Fitting a nanobody to an FeS cluster biogenesis domain

A protein surface that mixes charged side chains, hydrophobic patches and exposed backbone poses a chemical problem. A binder must cover the nonpolar parts closely while giving buried polar groups new partners for the water they lose. The site here is such a surface, on an FeS cluster biogenesis domain-containing protein from Eubacteriales, and the binder is a nanobody. Every structure and binding outcome described below is computed rather than measured.

Target sequence: MSIELTQAAKDQLDKMLSDDRYMRIALNKTGCCNFTLDFYVDRMRSKDELIDVDGYGFLISELEKPILDSVVKIDYGRKGIFKDFRAVMR

Starting nanobody: QVQLQESGGGLVQPGGSLRLSCAASGSISSFSSMGWYRQVPGKERELVATILSRGRTGFADSARGRFTISRGNAKNTVYLQMNNLKPEDTAVYYCWSGVGSSLKDRTWGQGTQVTVSS

Here is the predicted structure of the unmutated complex.
């Protein structure tokens, strides 16, 4: 089962990424019972896993591995009054 | 079956260089990414270098500036050029190859020993 990237996400990644720069997917606890997935550019670290989605590199740690199975698609678009990446879950 | 064969390991003096090679069998069609991990006995495996399906490369801090990774004209071959080697680079180096985003579908080689010692 592979994660899909929307064209909007690919277009934005082309602007943000370069050699030695990947998109980190980070699980953040928000309050007592909630989590979000954040996306930001980062360098590879020795304890990361790097996943290749349509030729774009994404970094995850052990923390994100279980939730990654639920991600179907990564999109870039409106998030309130600004644009950001978001994970579409099954 | 998918097969990866590493070569190029050996004993080298500090400050020296080695070039590791990893050849994938012809049964691997267009694959997306390849890379190198290393493991020192008693420690967790470390990601060293990666080359993605579109050719972008990346390095862990320990390798950045000293190692380079490239894909050969053999299509299914990746090289790790290791320069200015240090004793802490001593490890078994494993090639891997993956298709898509699946962590389950990765293929690993048997490893090649790199020893940096005087």
């Amino acid at each position: 089962m592979s994660i899909e990237l929307t064209q909007a996400a690919k277009d934005q990644l082309d602007k943000m990424l370069s050699d030695d720069r990947y998109m980190r997917i980070a699980l953040n606890k928000t309050g007592c019972c909630n989590f979000t997935l954040d996306f930001y550019v980062d360098r590879m670290r020795s304890k990361d896993e790097l996943i290749d989605v349509d030729g774009y590199g994404f970094l995850i740690s052990e923390l994100e591995k279980p939730i990654l199975d639920s991600v179907v698609k990564i999109d870039y678009g409106r998030k309130g009054i600004f644009k950001d990446f978001r994970a579409v879950m099954r | 079956q998918v097969q990866l064969q590493e070569s190029g390991g050996g004993l080298v003096q500090p400050g020296g260089s080695l070039r590791l090679s990893c050849a994938a069998s012809g049964s691997i069609s267009s694959f997306s990414s390849m890379g190198w991990y290393r493991q020192v006995p008693g420690k967790e495996r470390e990601l060293v270098a990666t080359i993605l399906s579109r050719g972008r490369t990346g390095f862990a801090d320990s390798a950045r500036g000293r190692f380079t990774i490239s894909r050969g004209n053999a299509k299914n071959t990746v090289y790790l050029q290791m320069n200015n080697l240090k004793p802490e680079d001593t490890a078994v180096y494993y090639c891997w190859s993956g298709v898509g985003s699946s962590l389950k579908d990765r293929t690993w080689g048997q490893g090649t020993q790199v020893t940096v010692s005087s």

Residues are numbered sequentially along each chain, without an antibody numbering scheme. In the starting model, the binder's CDR2 lies across target L50, D52 and Y22, its CDR3 reaches target I3, E49 and I51, and its framework meets the target loop around M44 and S46. Each round makes one or more replacements in the running best, initially the starting nanobody, and is judged against it.

The first round makes G58R in CDR2, and predicted binding is much weaker. The glycine's backbone forms a hydrogen bond with target Y22, whereas the arginine variant cannot be placed on the target with confidence. A long side chain may be hard to fit where the backbone comes so close, but there are no reliable new contacts to check this against. Glycine stays.

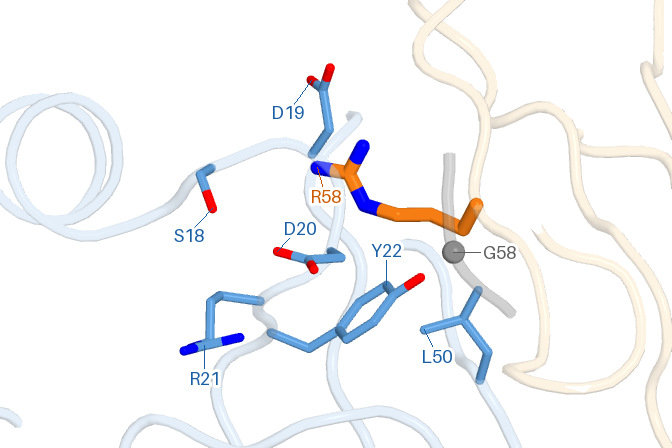
G58R near target S18, D19, D20, R21, Y22 and L50, with the old side chain in gray, the new one in orange and target residues in blue. Dashes in these pictures mark polar contacts in a single prediction; the text follows the consensus of the predictions, so the two can differ.

Round two makes R56K, also in CDR2, and gives a better predicted binder. The arginine touches target L17 and S18 and hydrogen-bonds to the L17 backbone. Lysine instead bonds to the backbone of target S18 and R21 and lies against Y22. Its compact amino group may suit this loop's carbonyls better, even though binder R54 loses its salt bridge to target D14. K56 enters the running best.

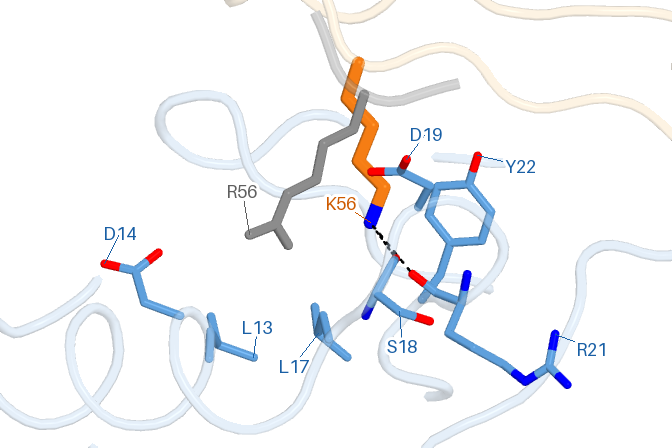
R56K with target L17, S18, D19, R21 and Y22.

Round three pairs F31S in CDR1 with T57I in CDR2, and predicted binding is stronger. The phenylalanine only grazes target D52, and serine makes no lasting contact. Position 57 keeps its backbone hydrogen bond to target Y22, while binder S53 gains one to the backbone of target G55. These modest changes do not show which replacement matters. Both are carried forward.

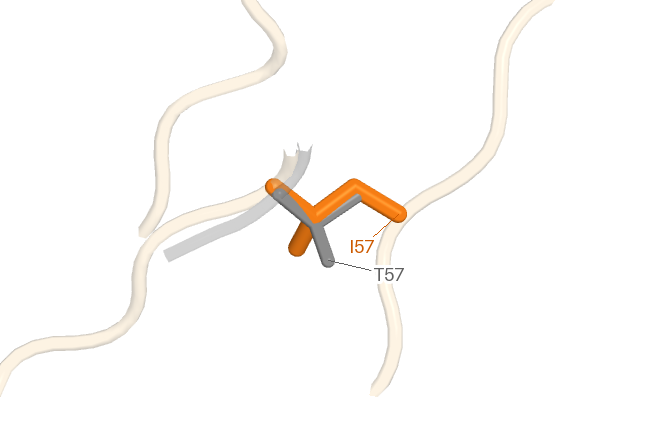
T57I, with no target residue close enough to be drawn.

Round four, D105Y in CDR3, is expected to hurt. The aspartate hardly reaches target M1, and tyrosine rests against it, but neighbouring binder K104 loses its salt bridge to target D69. The ring may gain less at the target's chain end than it costs by disturbing that charge pair. D105 is retained.

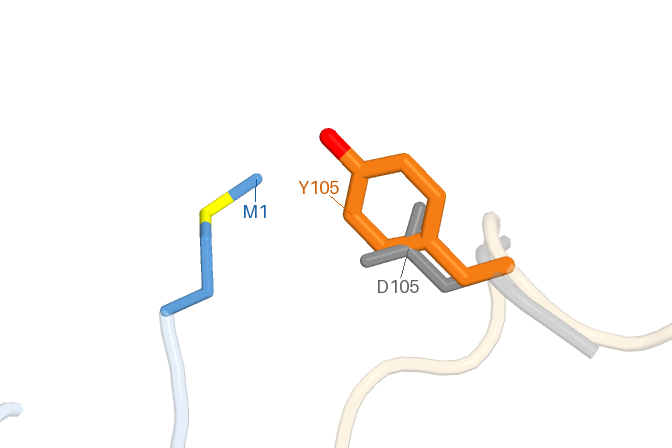
D105Y with target M1.

With L103Y in CDR3, round five yields a poorer predicted binder. Leucine sits among target E49, I51 and K65. Tyrosine keeps these neighbours and adds target M1 and I60, while binder Y37 loses its packing against target E49. The larger ring probably fits this spot less well despite touching more of it. Leucine stays.

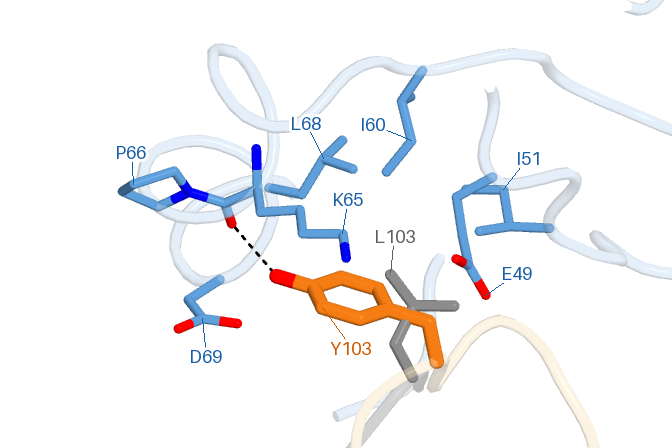
L103Y with target E49, I51, I60 and K65.

Round six combines S101N and R106T in CDR3, and predicted binding weakens. Asparagine still bonds to target I3 and reaches V53 and D54, but gives up the serine's backbone pairing with target D52. Threonine loses the arginine's salt bridge to target E49 and its hydrogen bond to the L50 backbone. Binder Y37 also loses its hydrogen bond to target E49. Either replacement could be responsible, and neither is kept.

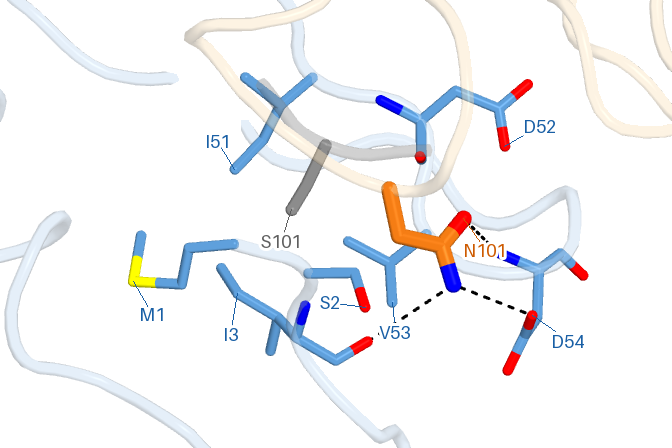
S101N with target I3, D52, V53 and D54.

Round seven makes G58R again, now alongside S31, K56 and I57, and the result is a poorer predicted binder. Arginine lies against target Y22 and L50, in place of the glycine's backbone bond to Y22. Meanwhile binder L52 loses contact with target L50, and binder K56 loses its bond to target S18. Crowding within CDR2 would fit both this round and the first. Glycine remains.

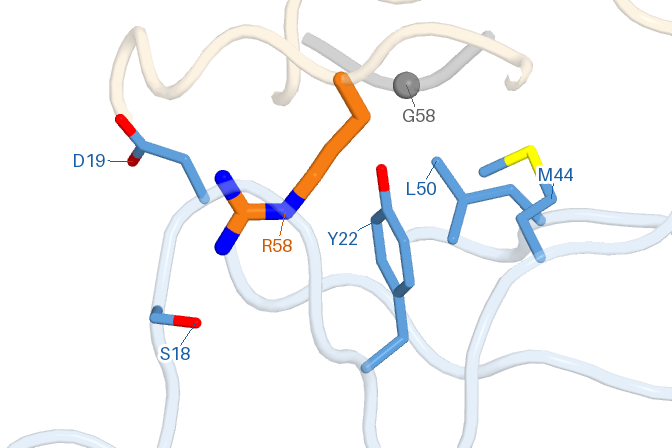
G58R with target S18, D19, Y22, M44 and L50.

In round eight, S53Y in CDR2 weakens predicted binding. Serine hydrogen-bonds to target D52 through both its backbone and its side chain, and also to the backbone of target G55. Tyrosine merely leans on these residues. It too has a hydroxyl, but presumably holds it too far out to serve the same partners. The running best keeps S53.

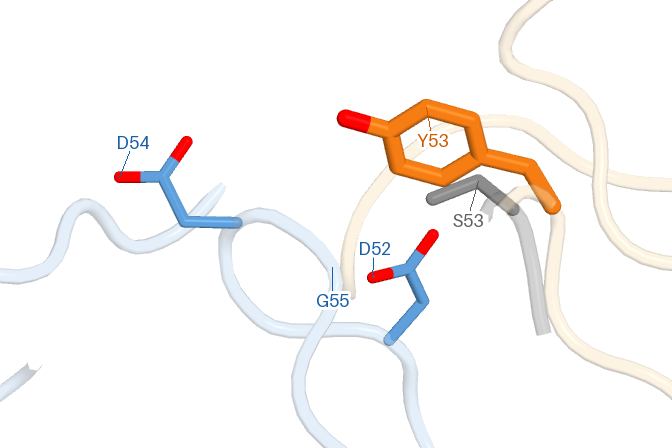
S53Y with target D52, D54 and G55.

Round nine makes L52P in CDR2 and L103I in CDR3, a pair expected to hurt badly. The first leucine covers target L50 and D52, and the second meets target E49, I51 and K65. With both replaced, the model finds no dependable binding arrangement. Proline restricts the backbone and isoleucine branches close to it, so either could spoil the fit. Both leucines stay.

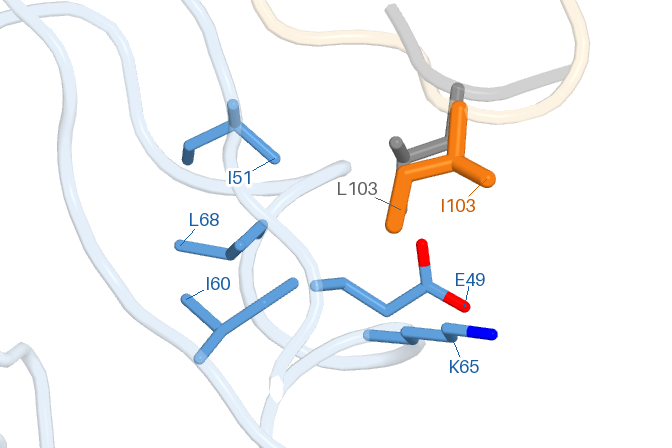
L103I with target E49, I51, I60, K65 and L68.

Round ten tries L103T, and predicted binding is weaker. Threonine still touches target E49 but no longer reaches I51 or K65. Taken with the tyrosine result, this suggests that the spot favors a nonpolar side chain of about leucine's size and shape. L103 is retained.

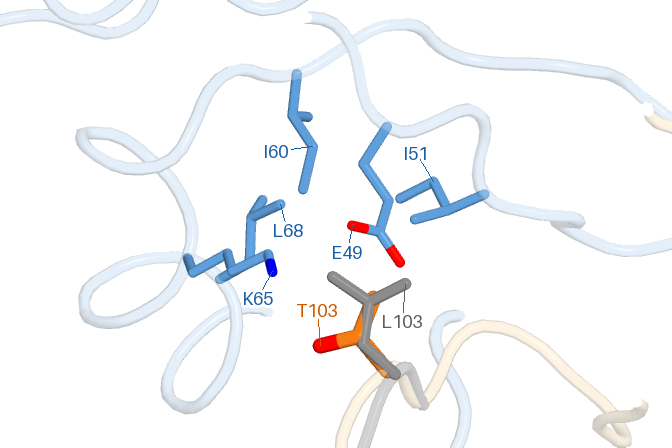
L103T with target E49, I51, I60, K65 and L68.

Round eleven, F59A in CDR2, gives a much better predicted binder. Both phenylalanine and alanine only brush target M44, so local contacts do not explain the change. Elsewhere, binder R45 gains a salt bridge to target E49, though it also nears the like charge of target K65. Binder L52 gains contact with target Y56, and binder G58 loses its bond to target Y22. Removing the ring may let the nanobody settle differently. A59 joins the running best.

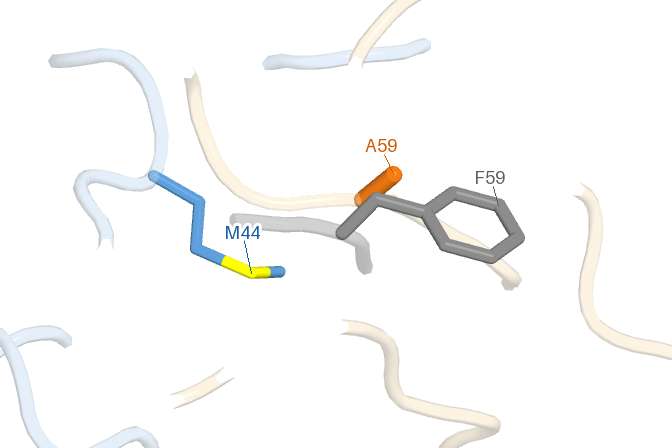
F59A with target M44.

Round twelve reverses an earlier replacement with I57T, and predicted binding is about the same. Both residues bond to target Y22 through their backbone, which plausibly makes the side chain matter little. This hints that F31S contributed more in round three, although it is not tested alone and the background has since changed. I57 stays.

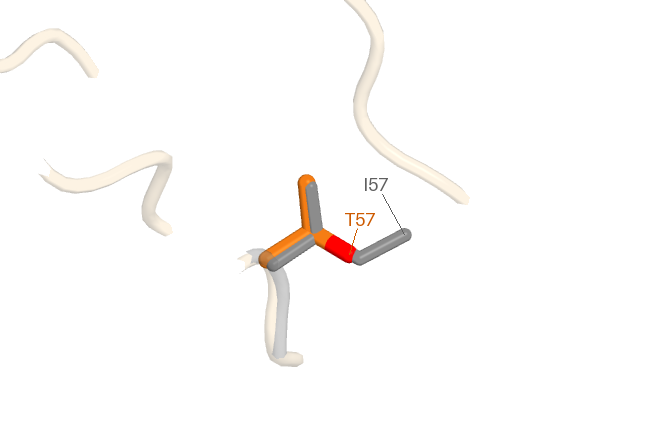
I57T, with no target residue near enough to be shown.

Round thirteen joins L52Y and R54V in CDR2, and predicted binding is far weaker. Leucine now spans target L50, D52, G55, Y56 and G57, while arginine lies along target G55 and Y56 and hydrogen-bonds to the latter. The variant has no trustworthy placement from which to read new contacts. Tyrosine may be too bulky here, but the two effects cannot be separated. Neither replacement is kept.

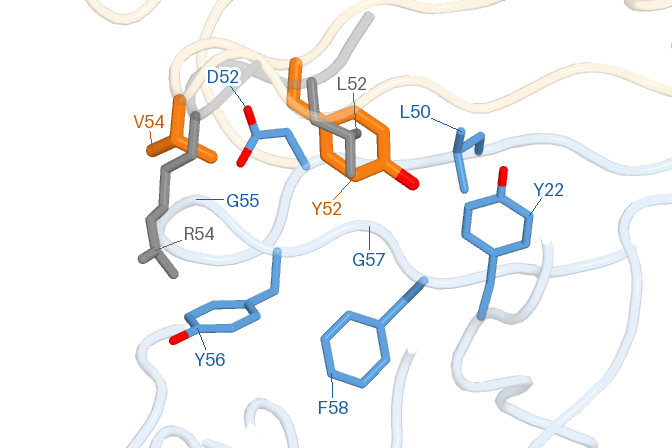
L52Y and R54V with target L50, D52, G55, Y56 and G57.

Round fourteen, K56L, produces a much poorer predicted binder. Leucine touches target S18, but its side chain cannot donate the hydrogen bonds that lysine makes to the S18 and R21 backbone, and the contact with target Y22 is also lost. Binder R54 regains its salt bridge to target D14 and binder I57 picks up target D19, apparently without compensating. This loop seems to need a well-placed donor, and K56 stays.

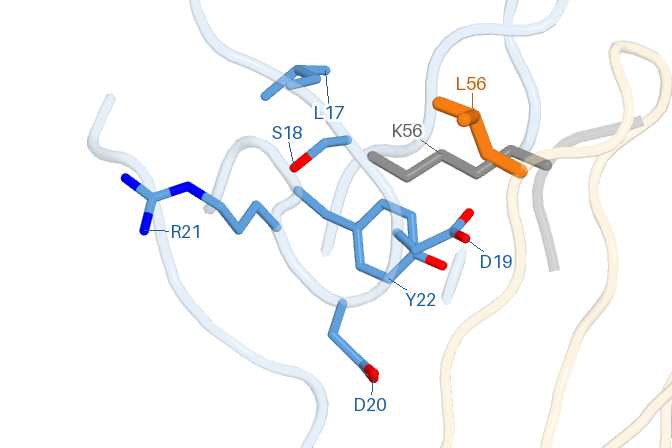
K56L with target S18, D19, R21 and Y22.

In round fifteen, R54G leaves predicted binding essentially unchanged. Glycine only skims target G55, giving up the arginine's packing and its hydrogen bond to target Y56. Those contacts therefore seem to be worth little overall. Suspicion for round thirteen shifts toward L52Y, though valine need not behave like glycine. The running best keeps R54.

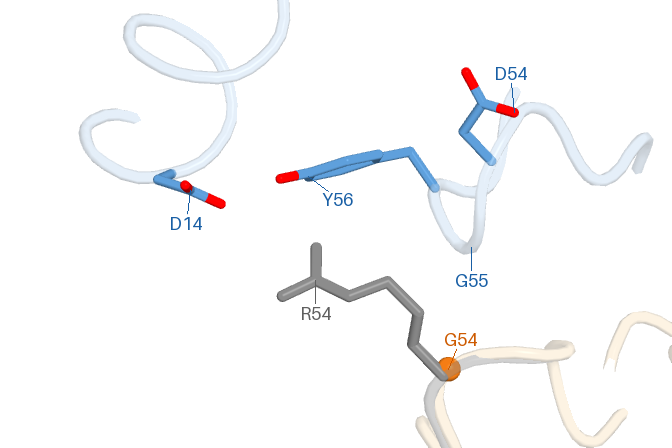
R54G with target D14, D54, G55 and Y56.

Round sixteen makes K56T and R106L, which together are expected to hurt. Threonine makes only faint contact with target S18, D19 and Y22, losing the lysine's hydrogen bonds. Leucine loses the arginine's bond to the target L50 backbone, and binder Y37 and L103 both let go of target E49. Each replacement removes a long donor, a plausible cost, but their shares are unknown. Both are dropped.

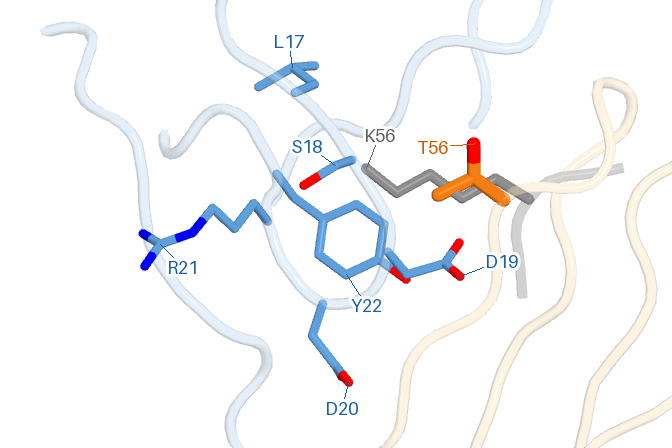
K56T with target S18, D19, R21 and Y22.

Round seventeen makes S33T in CDR1, with no appreciable change in predicted binding. Threonine keeps the serine's contact with target D52 and adds a hydrogen bond to it. An extra bond may gain little when it only takes the place of one to water. S33 stays.

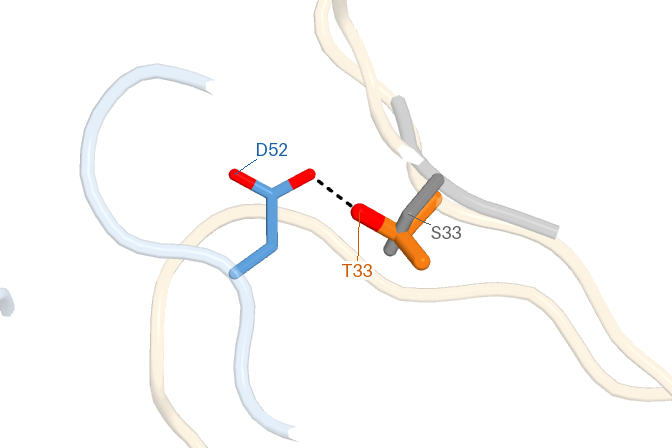
S33T with target D52.

The best design overall is the one from round eleven, carrying F31S, R56K, T57I and F59A. It is a much better predicted binder than the starting nanobody, and its interface is modelled with confidence.

Final nanobody: QVQLQESGGGLVQPGGSLRLSCAASGSISSSSSMGWYRQVPGKERELVATILSRGKIGAADSARGRFTISRGNAKNTVYLQMNNLKPEDTAVYYCWSGVGSSLKDRTWGQGTQVTVSS

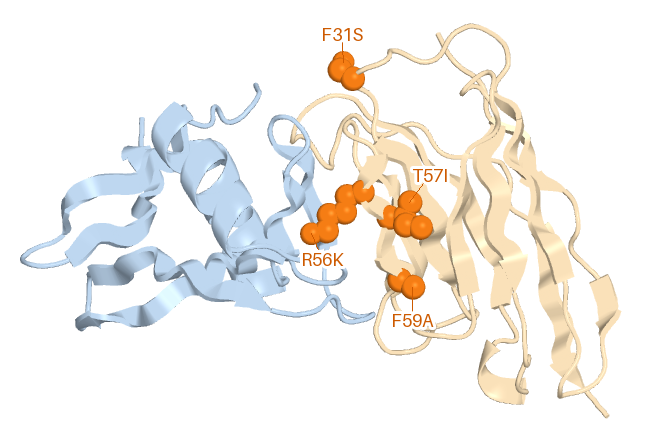
The final complex, with the target in pale blue, the binder in pale orange and the side chains that differ from the start as orange spheres.

For this target, the predictions favor close contact along the stretch from target E49 to G57. Serine at binder position 53 supplies short-range hydrogen bonds to target D52 and G55, and leucine at 103 fits among target E49, I51 and K65 better than tyrosine or threonine. At the target loop from S18 to R21, lysine at binder position 56 is favored over arginine and strongly over leucine. Nearby, small residues are preferred, with glycine at binder position 58 and alanine at 59.

Binder L52, S101 and R106 also look worth keeping, although they are only replaced in pairs. So do the contacts of binder Y37 and R45 with target E49, of binder K104 with target D69, and of binder L47, D61 and R64 with the loop around target M44, though none of these binder residues is replaced. Binder positions 33, 54 and 57 tolerate the single replacements tried. The predictions argue against tyrosine at binder positions 53, 103 and 105, arginine at 58, and the loss of the hydrogen-bond donor at 56, even where the replacement brings new contacts.